Interviewer: The target is a GFA family protein from Pseudomonadaceae.

Target sequence: MAESYRGACHCGLVRFEVSCMPTEVLRCHCAYCRRKGVLWHAITEAQLCIRSGKEHLREYRFGTLKARHYFCQGCGVSTFSRPAVLPESWVVNLMCVDDLQLQRIENTNSTVLH

Starting antibody Fv: VH: EVQLQQSGPELVQPGASVKISCKTSGYTKNVYFIHWVKQSHGKSLEWIGGINRIIGLTSYKQSFKDKATLTVDKSSSTAYMELNSLTSEDSAVYYCATDFLQYWGQGTLVTVSA VL: DILLTQSPAILSVSPGERVSFSCRASQSNDSYLHWFQQRINGSPRLLIEYNDELASGIPSRFSGSGSGTDFTLTINSVESEDIADYYCQQEYNLRLTFGSGTKLEIK

Modelled complex:
Amino acid sequence: MAESYRGACHCGLVRFEVSCMPTEVLRCHCAYCRRKGVLWHAITEAQLCIRSGKEHLREYRFGTLKARHYFCQGCGVSTFSRPAVLPESWVVNLMCVDDLQLQRIENTNSTVLH
Amino acid sequence: EVQLQQSGPELVQPGASVKISCKTSGYTKNVYFIHWVKQSHGKSLEWIGGINRIIGLTSYKQSFKDKATLTVDKSSSTAYMELNSLTSEDSAVYYCATDFLQYWGQGTLVTVSA
Amino acid sequence: DILLTQSPAILSVSPGERVSFSCRASQSNDSYLHWFQQRINGSPRLLIEYNDELASGIPSRFSGSGSGTDFTLTINSVESEDIADYYCQQEYNLRLTFGSGTKLEIK
């Protein structure tokens, strides 16, 4: 049985769940991700459930316009994105996911993206 | 565990206003919204409106926009609903509830009598 | 706004029987449907969240199903404590809607 982890932006307008235990942190050092300060985790389409507030998400694209970055229009927090290389998957901002031991996960398994 | 404690019953005259309180306690870290629900005697549940505790955003059912005003006091963890210009049609039990209506208050009976 | 229509208004069954409650939404959207129980003189209680997920502390005889516009709450084997009113509920664009309710009676 897959565990479920709840996530939210800062103001709670966007509520979601991740149906897997995050075991890896992805750091992206591109100009956009560096400014957002996000710790990413890749998941499948089926592993993200948006529980409320889909209509409060805004989309940002740049460069090749293939990656689609979503943030809450109410508080500006980045929630999850569609990566360019796998547009039917998600990368989730682990900083939005409740009750994670992020330091432990990052110390155990961290991947840097260029 | 979240507990919602509402203020006690109100007996009021037509044309008056009443202000009902809803105090939250327990694990409130993930409580972003307080919703209000009306139930006239022997009738179904009717959503009045909700208020986001973080950014102050309110949403009302159209029929209640001129009847109800929702506020919050973060220092006391208390949400309020004020009903104005009371008529016999406003006699009901009023509930507060948290996000996704997961936790409910005990209800507040409002009786409008001449 | 979404209109939720529940049918029938009253269900009358014997203990141990399987019963199903119907809820129809006026339009399909991406919103989840939730089910609530309200016993006489009590506050509503969450039974099923997100169409088909059993809420914490709810007996496994309760289940939910459906998607789009047609949703069903099922009690596999009715018990006397299940005498209550049952409501469906959806949220869309920060607005909540309840169905009209179905009263369960036990013969």

All structures and binding effects here come from computer prediction, not measurement.

Numbering each chain sequentially, heavy-chain F100 in CDR-H3 lies against target R15 and S52. Is binding gained or reduced with F100Y?

Designer: Sharply reduced, in the prediction. The model cannot place this variant confidently, so I can only guess that the added hydroxyl fits poorly. The starting design remains the current lead.

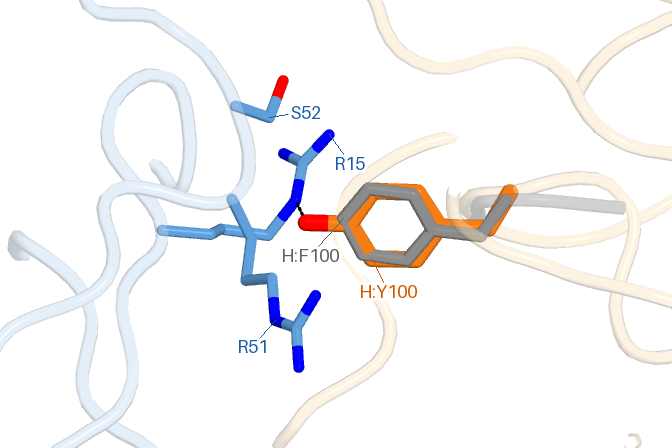
Heavy-chain F100Y beside target R15, R51 and S52, with the old side chain gray, the new one orange and the target blue. Only one of the repeated predictions is pictured each time, with dashes for its possible hydrogen bonds; only those that persist from model to model count as bonds in the text.

Interviewer: Heavy-chain D99 forms a salt bridge with target R15, and light-chain Y32 rests on target R51. Keep or cut D99N with Y32F?

Designer: Cut; predicted binding is far worse, with no reliable pose. Losing the charge that pairs with R15 is a plausible cause, but the two mutations aren't separated here.

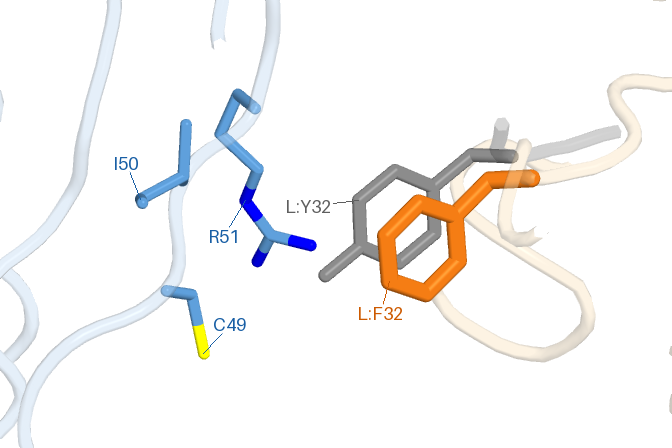
Light-chain Y32F, overlaid on the earlier pose, near target C49, I50 and R51.

Interviewer: Light-chain N93 in CDR-L3 makes a backbone hydrogen bond to target E55. Does N93R weaken the hold?

Designer: No, the modelled hold is about the same. The arginine only grazes E55, forming no salt bridge, while heavy-chain L57 picks up target L13. The current lead stands.

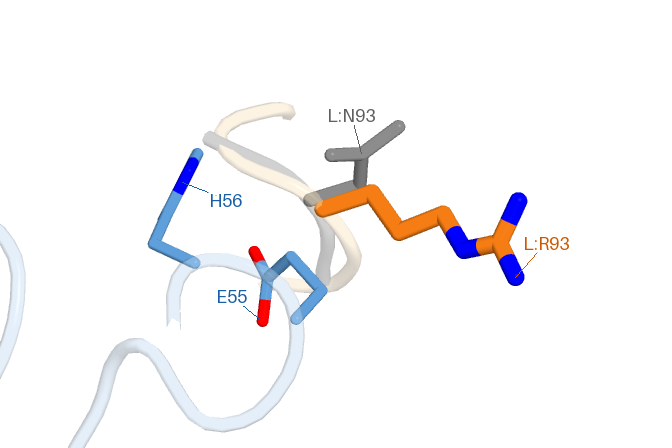
Light-chain N93R near target E55 and H56.

Interviewer: What's the likely effect of light-chain N93R together with E49W, at a light-chain framework position with no steady target contact?

Designer: A predicted gain, making this the current lead. W49 brushes target R6, and R93 again grazes E55. Since N93R alone was neutral, tryptophan probably makes the difference, perhaps by offering arginine an aromatic face, though the contact is slight.

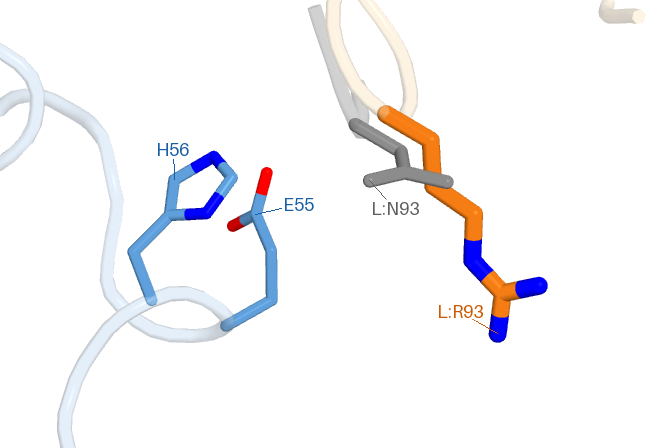
Light-chain N93R in this variant, beside target E55 and H56.

Interviewer: Heavy-chain F100 touches target R15 and S52, and light-chain Y32 touches target R51. With F100E and Y32F, is binding tightened or loosened?

Designer: Seemingly neither, in the model. E100 forms a salt bridge with R15 and F32 still meets R51, but heavy-chain N30 loses a backbone hydrogen bond to R15. The gains and losses may cancel. Neither mutation is adopted.

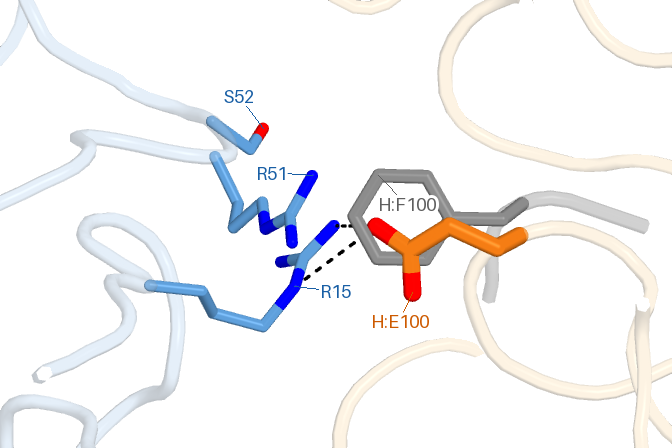
Heavy-chain F100E beside target R15, R51 and S52.

Interviewer: Heavy-chain I54 in CDR-H2 sits on target C11. Will I54V, with heavy-chain F100L at the R15 and S52 contact, engage the target more strongly?

Designer: No, less strongly, by prediction. V54 still reaches C11, but L100 hardly meets R15. Heavy-chain N30 loses its bond to R15, although light-chain L94 gains target L13. Both side chains shrink, so thinner packing at either could explain it.

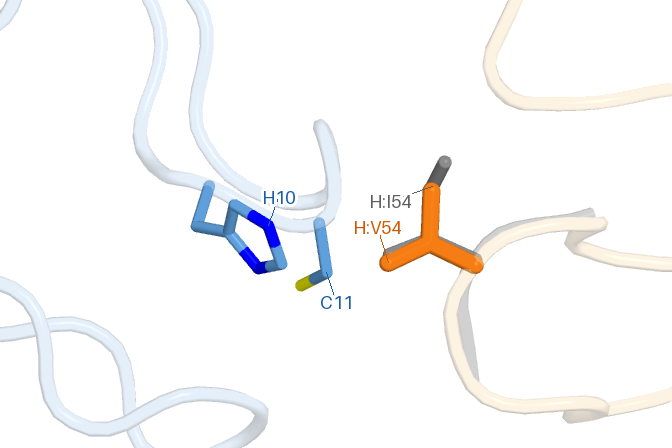
Heavy-chain I54V near target H10 and C11.

Interviewer: Is binding gained or reduced with heavy-chain D99N alone, at the salt bridge to target R15?

Designer: Greatly reduced, the model says, and no dependable pose emerges. Asparagine keeps the shape but drops the charge, suggesting that R15 needs an acidic partner and this design has no substitute.

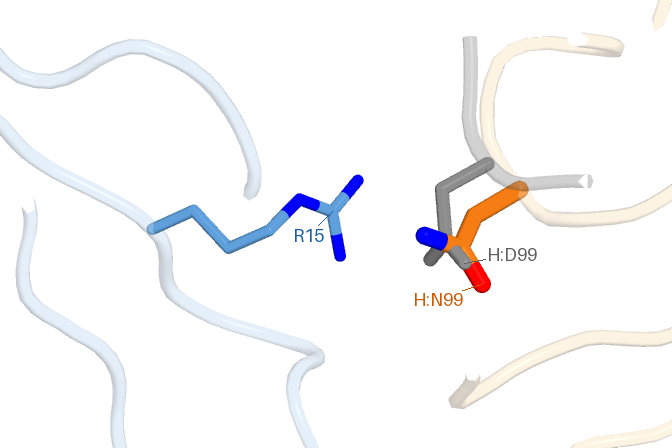
Heavy-chain D99N beside target R15.

Interviewer: Give me a call on heavy-chain I54F, L57W and F100T with light-chain Y50H. The old residues contact, respectively, target C11, L13, R15 with S52, and R51.

Designer: Cut; predicted binding falls steeply, and the pose is uncertain. Larger rings might crowd CDR-H2, or the other mutations might strip away packing. I can't single one out.

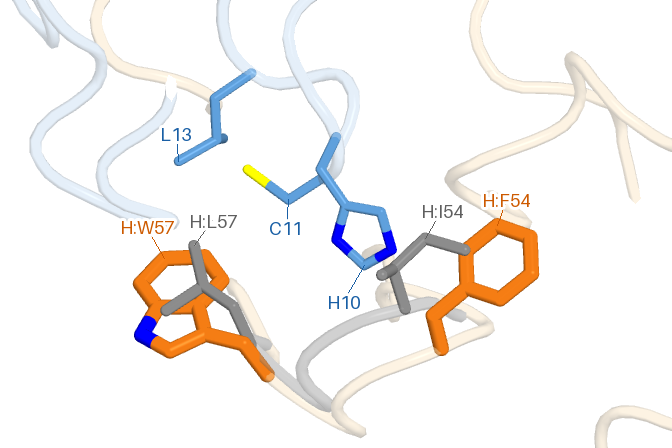
Heavy-chain L57W and I54F, overlaid on the earlier pose, near target H10, C11 and L13.

Interviewer: Light-chain Y32 in CDR-L1 leans on target R51. Does Y32F alone reduce the hold?

Designer: No, the computed hold is essentially unaffected. Phenylalanine keeps that contact, so the hydroxyl looks dispensable. That also points to D99N as the trouble in their earlier pairing. The current lead stays.

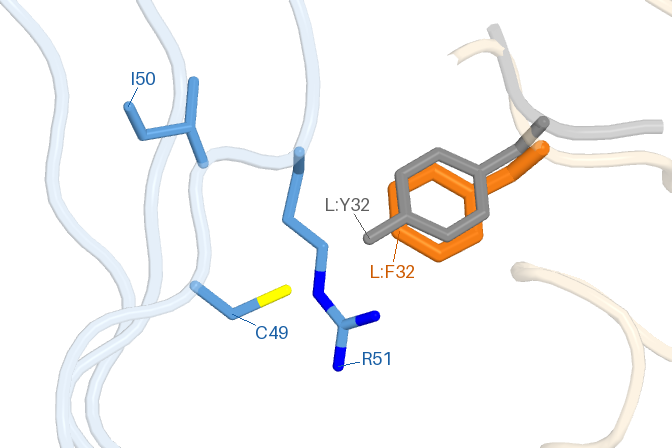
Light-chain Y32F beside target C49, I50 and R51.

Interviewer: Heavy-chain N52 hydrogen-bonds to the backbone of target C11, and light-chain Y50 lies against target R51. What's the likely effect of N52R with Y50H?

Designer: A large predicted loss, with no trustworthy pose. Arginine may be too long for that backbone bond, and histidine offers R51 a smaller ring. Either could be responsible.

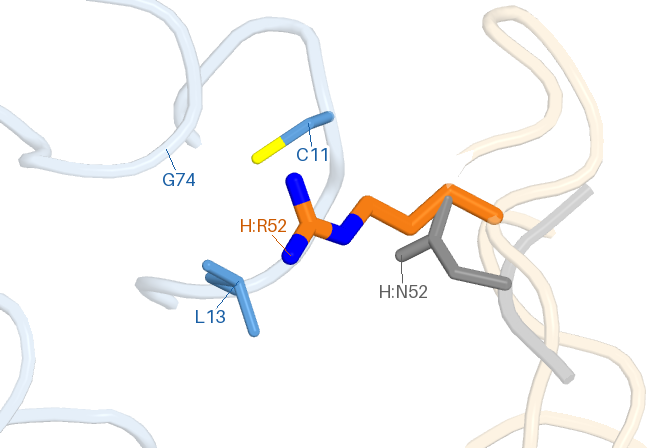
Heavy-chain N52R near target C11, L13 and G74.

Interviewer: Heavy-chain L57 touches target L13. Does L57E tighten or loosen binding?

Designer: Neither, as modelled, so it isn't carried forward. Glutamate makes no lasting contact and heavy-chain F33 also leaves L13, but light-chain L94 picks it up. Neighbors can apparently share the job of covering that leucine.

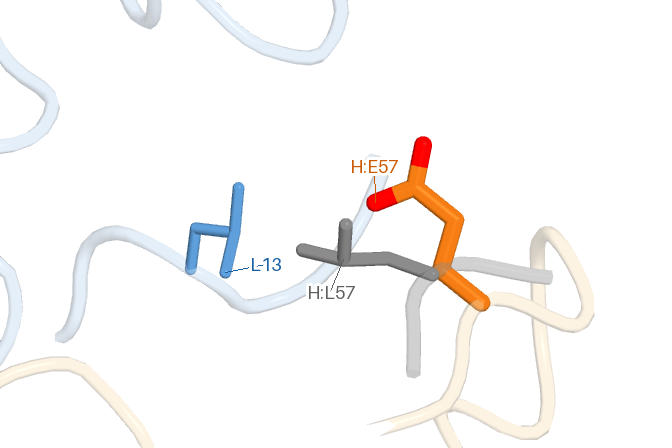
Heavy-chain L57E near target L13.

Interviewer: Heavy-chain I54 rests on target C11, and light-chain R93 skims target E55. Will I54T with R93Q engage the target more strongly?

Designer: No, predicted binding is weaker. Both contacts persist, so they don't explain the loss. Position 93 tolerated a swap earlier, which makes me suspect the smaller, more polar threonine, without proof.

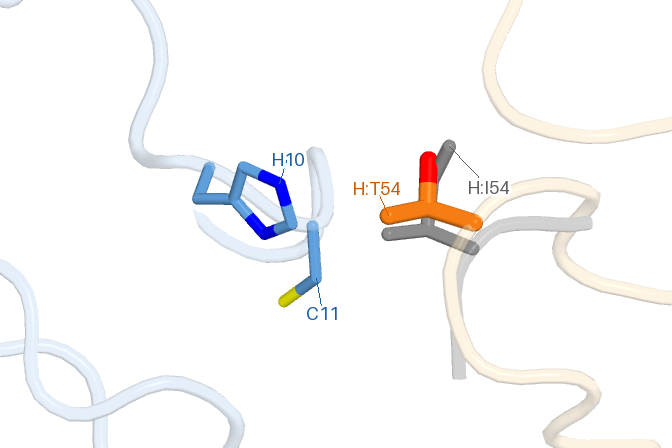
Heavy-chain I54T beside target H10 and C11.

Interviewer: Take heavy-chain N30K and F100E with light-chain Y32F and L94M. N30 bonds through backbone to target R15, F100 touches R15 and S52, Y32 meets R51, and L94 meets H56. Is binding gained or reduced?

Designer: Gained, in the prediction, and this becomes the current lead. K30 lies against target D98 and forms a salt bridge with target D99, which heavy-chain K29 lets go. E100 pairs with R15, F32 meets target C49, and M94 stays on H56. Heavy-chain I55 also gains target L13, and light-chain E91 hydrogen-bonds to target S52. F100E with Y32F was neutral before, so N30K, L94M or the combination probably supplies the gain.

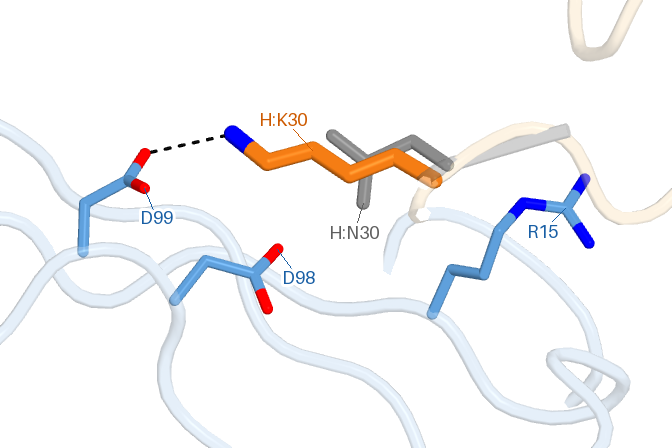
Heavy-chain N30K near target R15, D98 and D99.

Interviewer: Keep or cut heavy-chain K30N and Q102P with light-chain W49E and R93N? K30 engages target D98 and D99, Q102 has no steady contact, W49 lies on target R6, and R93 grazes target E55.

Designer: Cut; modelled binding worsens. N30 scarcely reaches D98, and neither E49 nor P102 holds the target. N93 regains its backbone bond to E55, and L13 trades heavy-chain I55 and L57 for light-chain M94. Losing the lysine's salt bridge and the tryptophan's packing plausibly costs most, though neither is isolated.

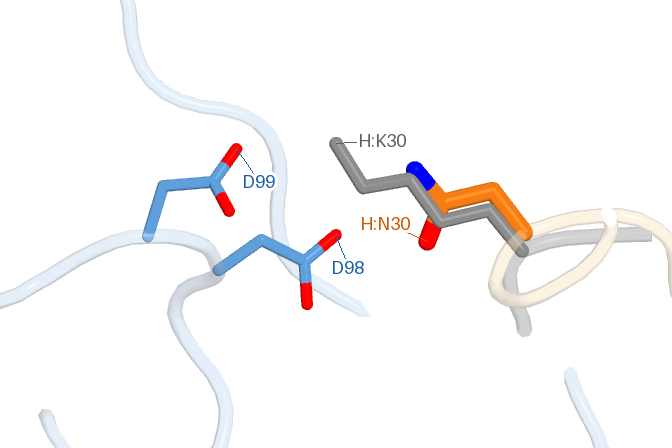
Heavy-chain K30N near target D98 and D99.

Interviewer: In the current lead, heavy-chain D99 only grazes target R15. Does D99N reduce the hold here?

Designer: No, the predicted hold becomes firmer, and the mutation stays. N99 still just brushes R15, so its contacts don't explain the gain. With heavy-chain E100 now supplying the salt bridge, removing an adjacent negative charge may ease repulsion. Earlier, the same mutation removed the acid that R15 apparently relied on.

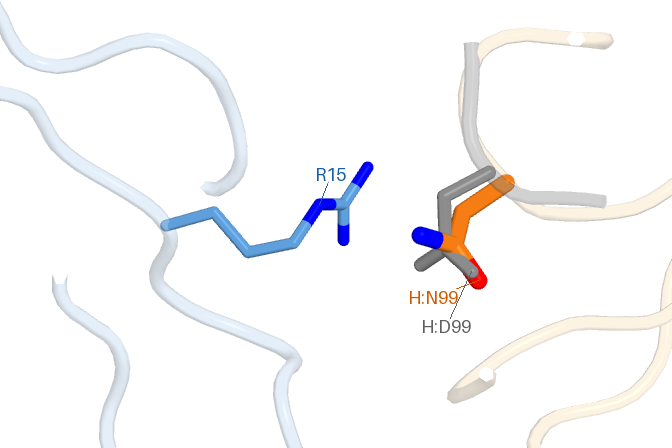
Heavy-chain D99N in this variant, beside target R15.

Interviewer: Which design is best overall?

Designer: That last one, carrying heavy-chain N30K, D99N and F100E and light-chain Y32F, E49W, N93R and L94M. It is predicted to bind far better than the start, with moderate confidence in its interface.

Final sequence: VH: EVQLQQSGPELVQPGASVKISCKTSGYTKKVYFIHWVKQSHGKSLEWIGGINRIIGLTSYKQSFKDKATLTVDKSSSTAYMELNSLTSEDSAVYYCATNELQYWGQGTLVTVSA VL: DILLTQSPAILSVSPGERVSFSCRASQSNDSFLHWFQQRINGSPRLLIWYNDELASGIPSRFSGSGSGTDFTLTINSVESEDIADYYCQQEYRMRLTFGSGTKLEIK

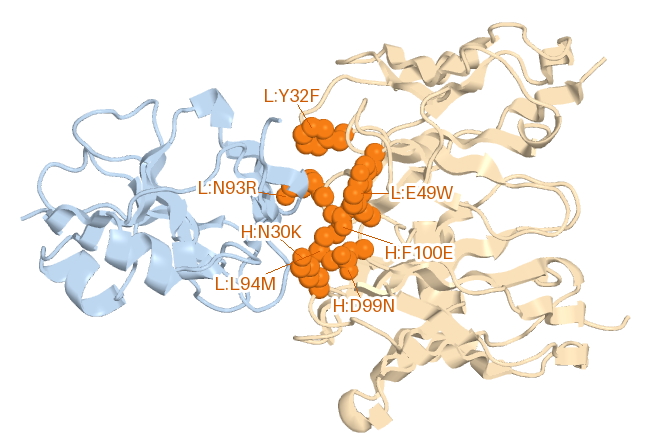
The final complex, with the target pale blue, the binder pale orange and side chains that differ from the start as orange spheres.

Interviewer: What does this target want from a binder?

Designer: The predictions favor one acidic partner for target R15, here heavy-chain E100 beside a neutral position 99, and a lysine at heavy-chain 30 for target D98 and D99. Around target C11 and L13, they favor heavy-chain N52's backbone hydrogen bond and packing from heavy-chain Y32, F33, I54 and I55. Target R6 and R51 suit aromatics at light-chain 32, 49 and 50, with light-chain E53 pairing with both arginines. Light-chain M94 covers target H56, while heavy-chain 57 and light-chain 93 look tolerant.

Avoid leaving R15 without an acid, or putting tyrosine at heavy-chain 100. Variants that change heavy-chain N52 or I54, or light-chain Y50, also fare worse in the model, though always alongside other mutations.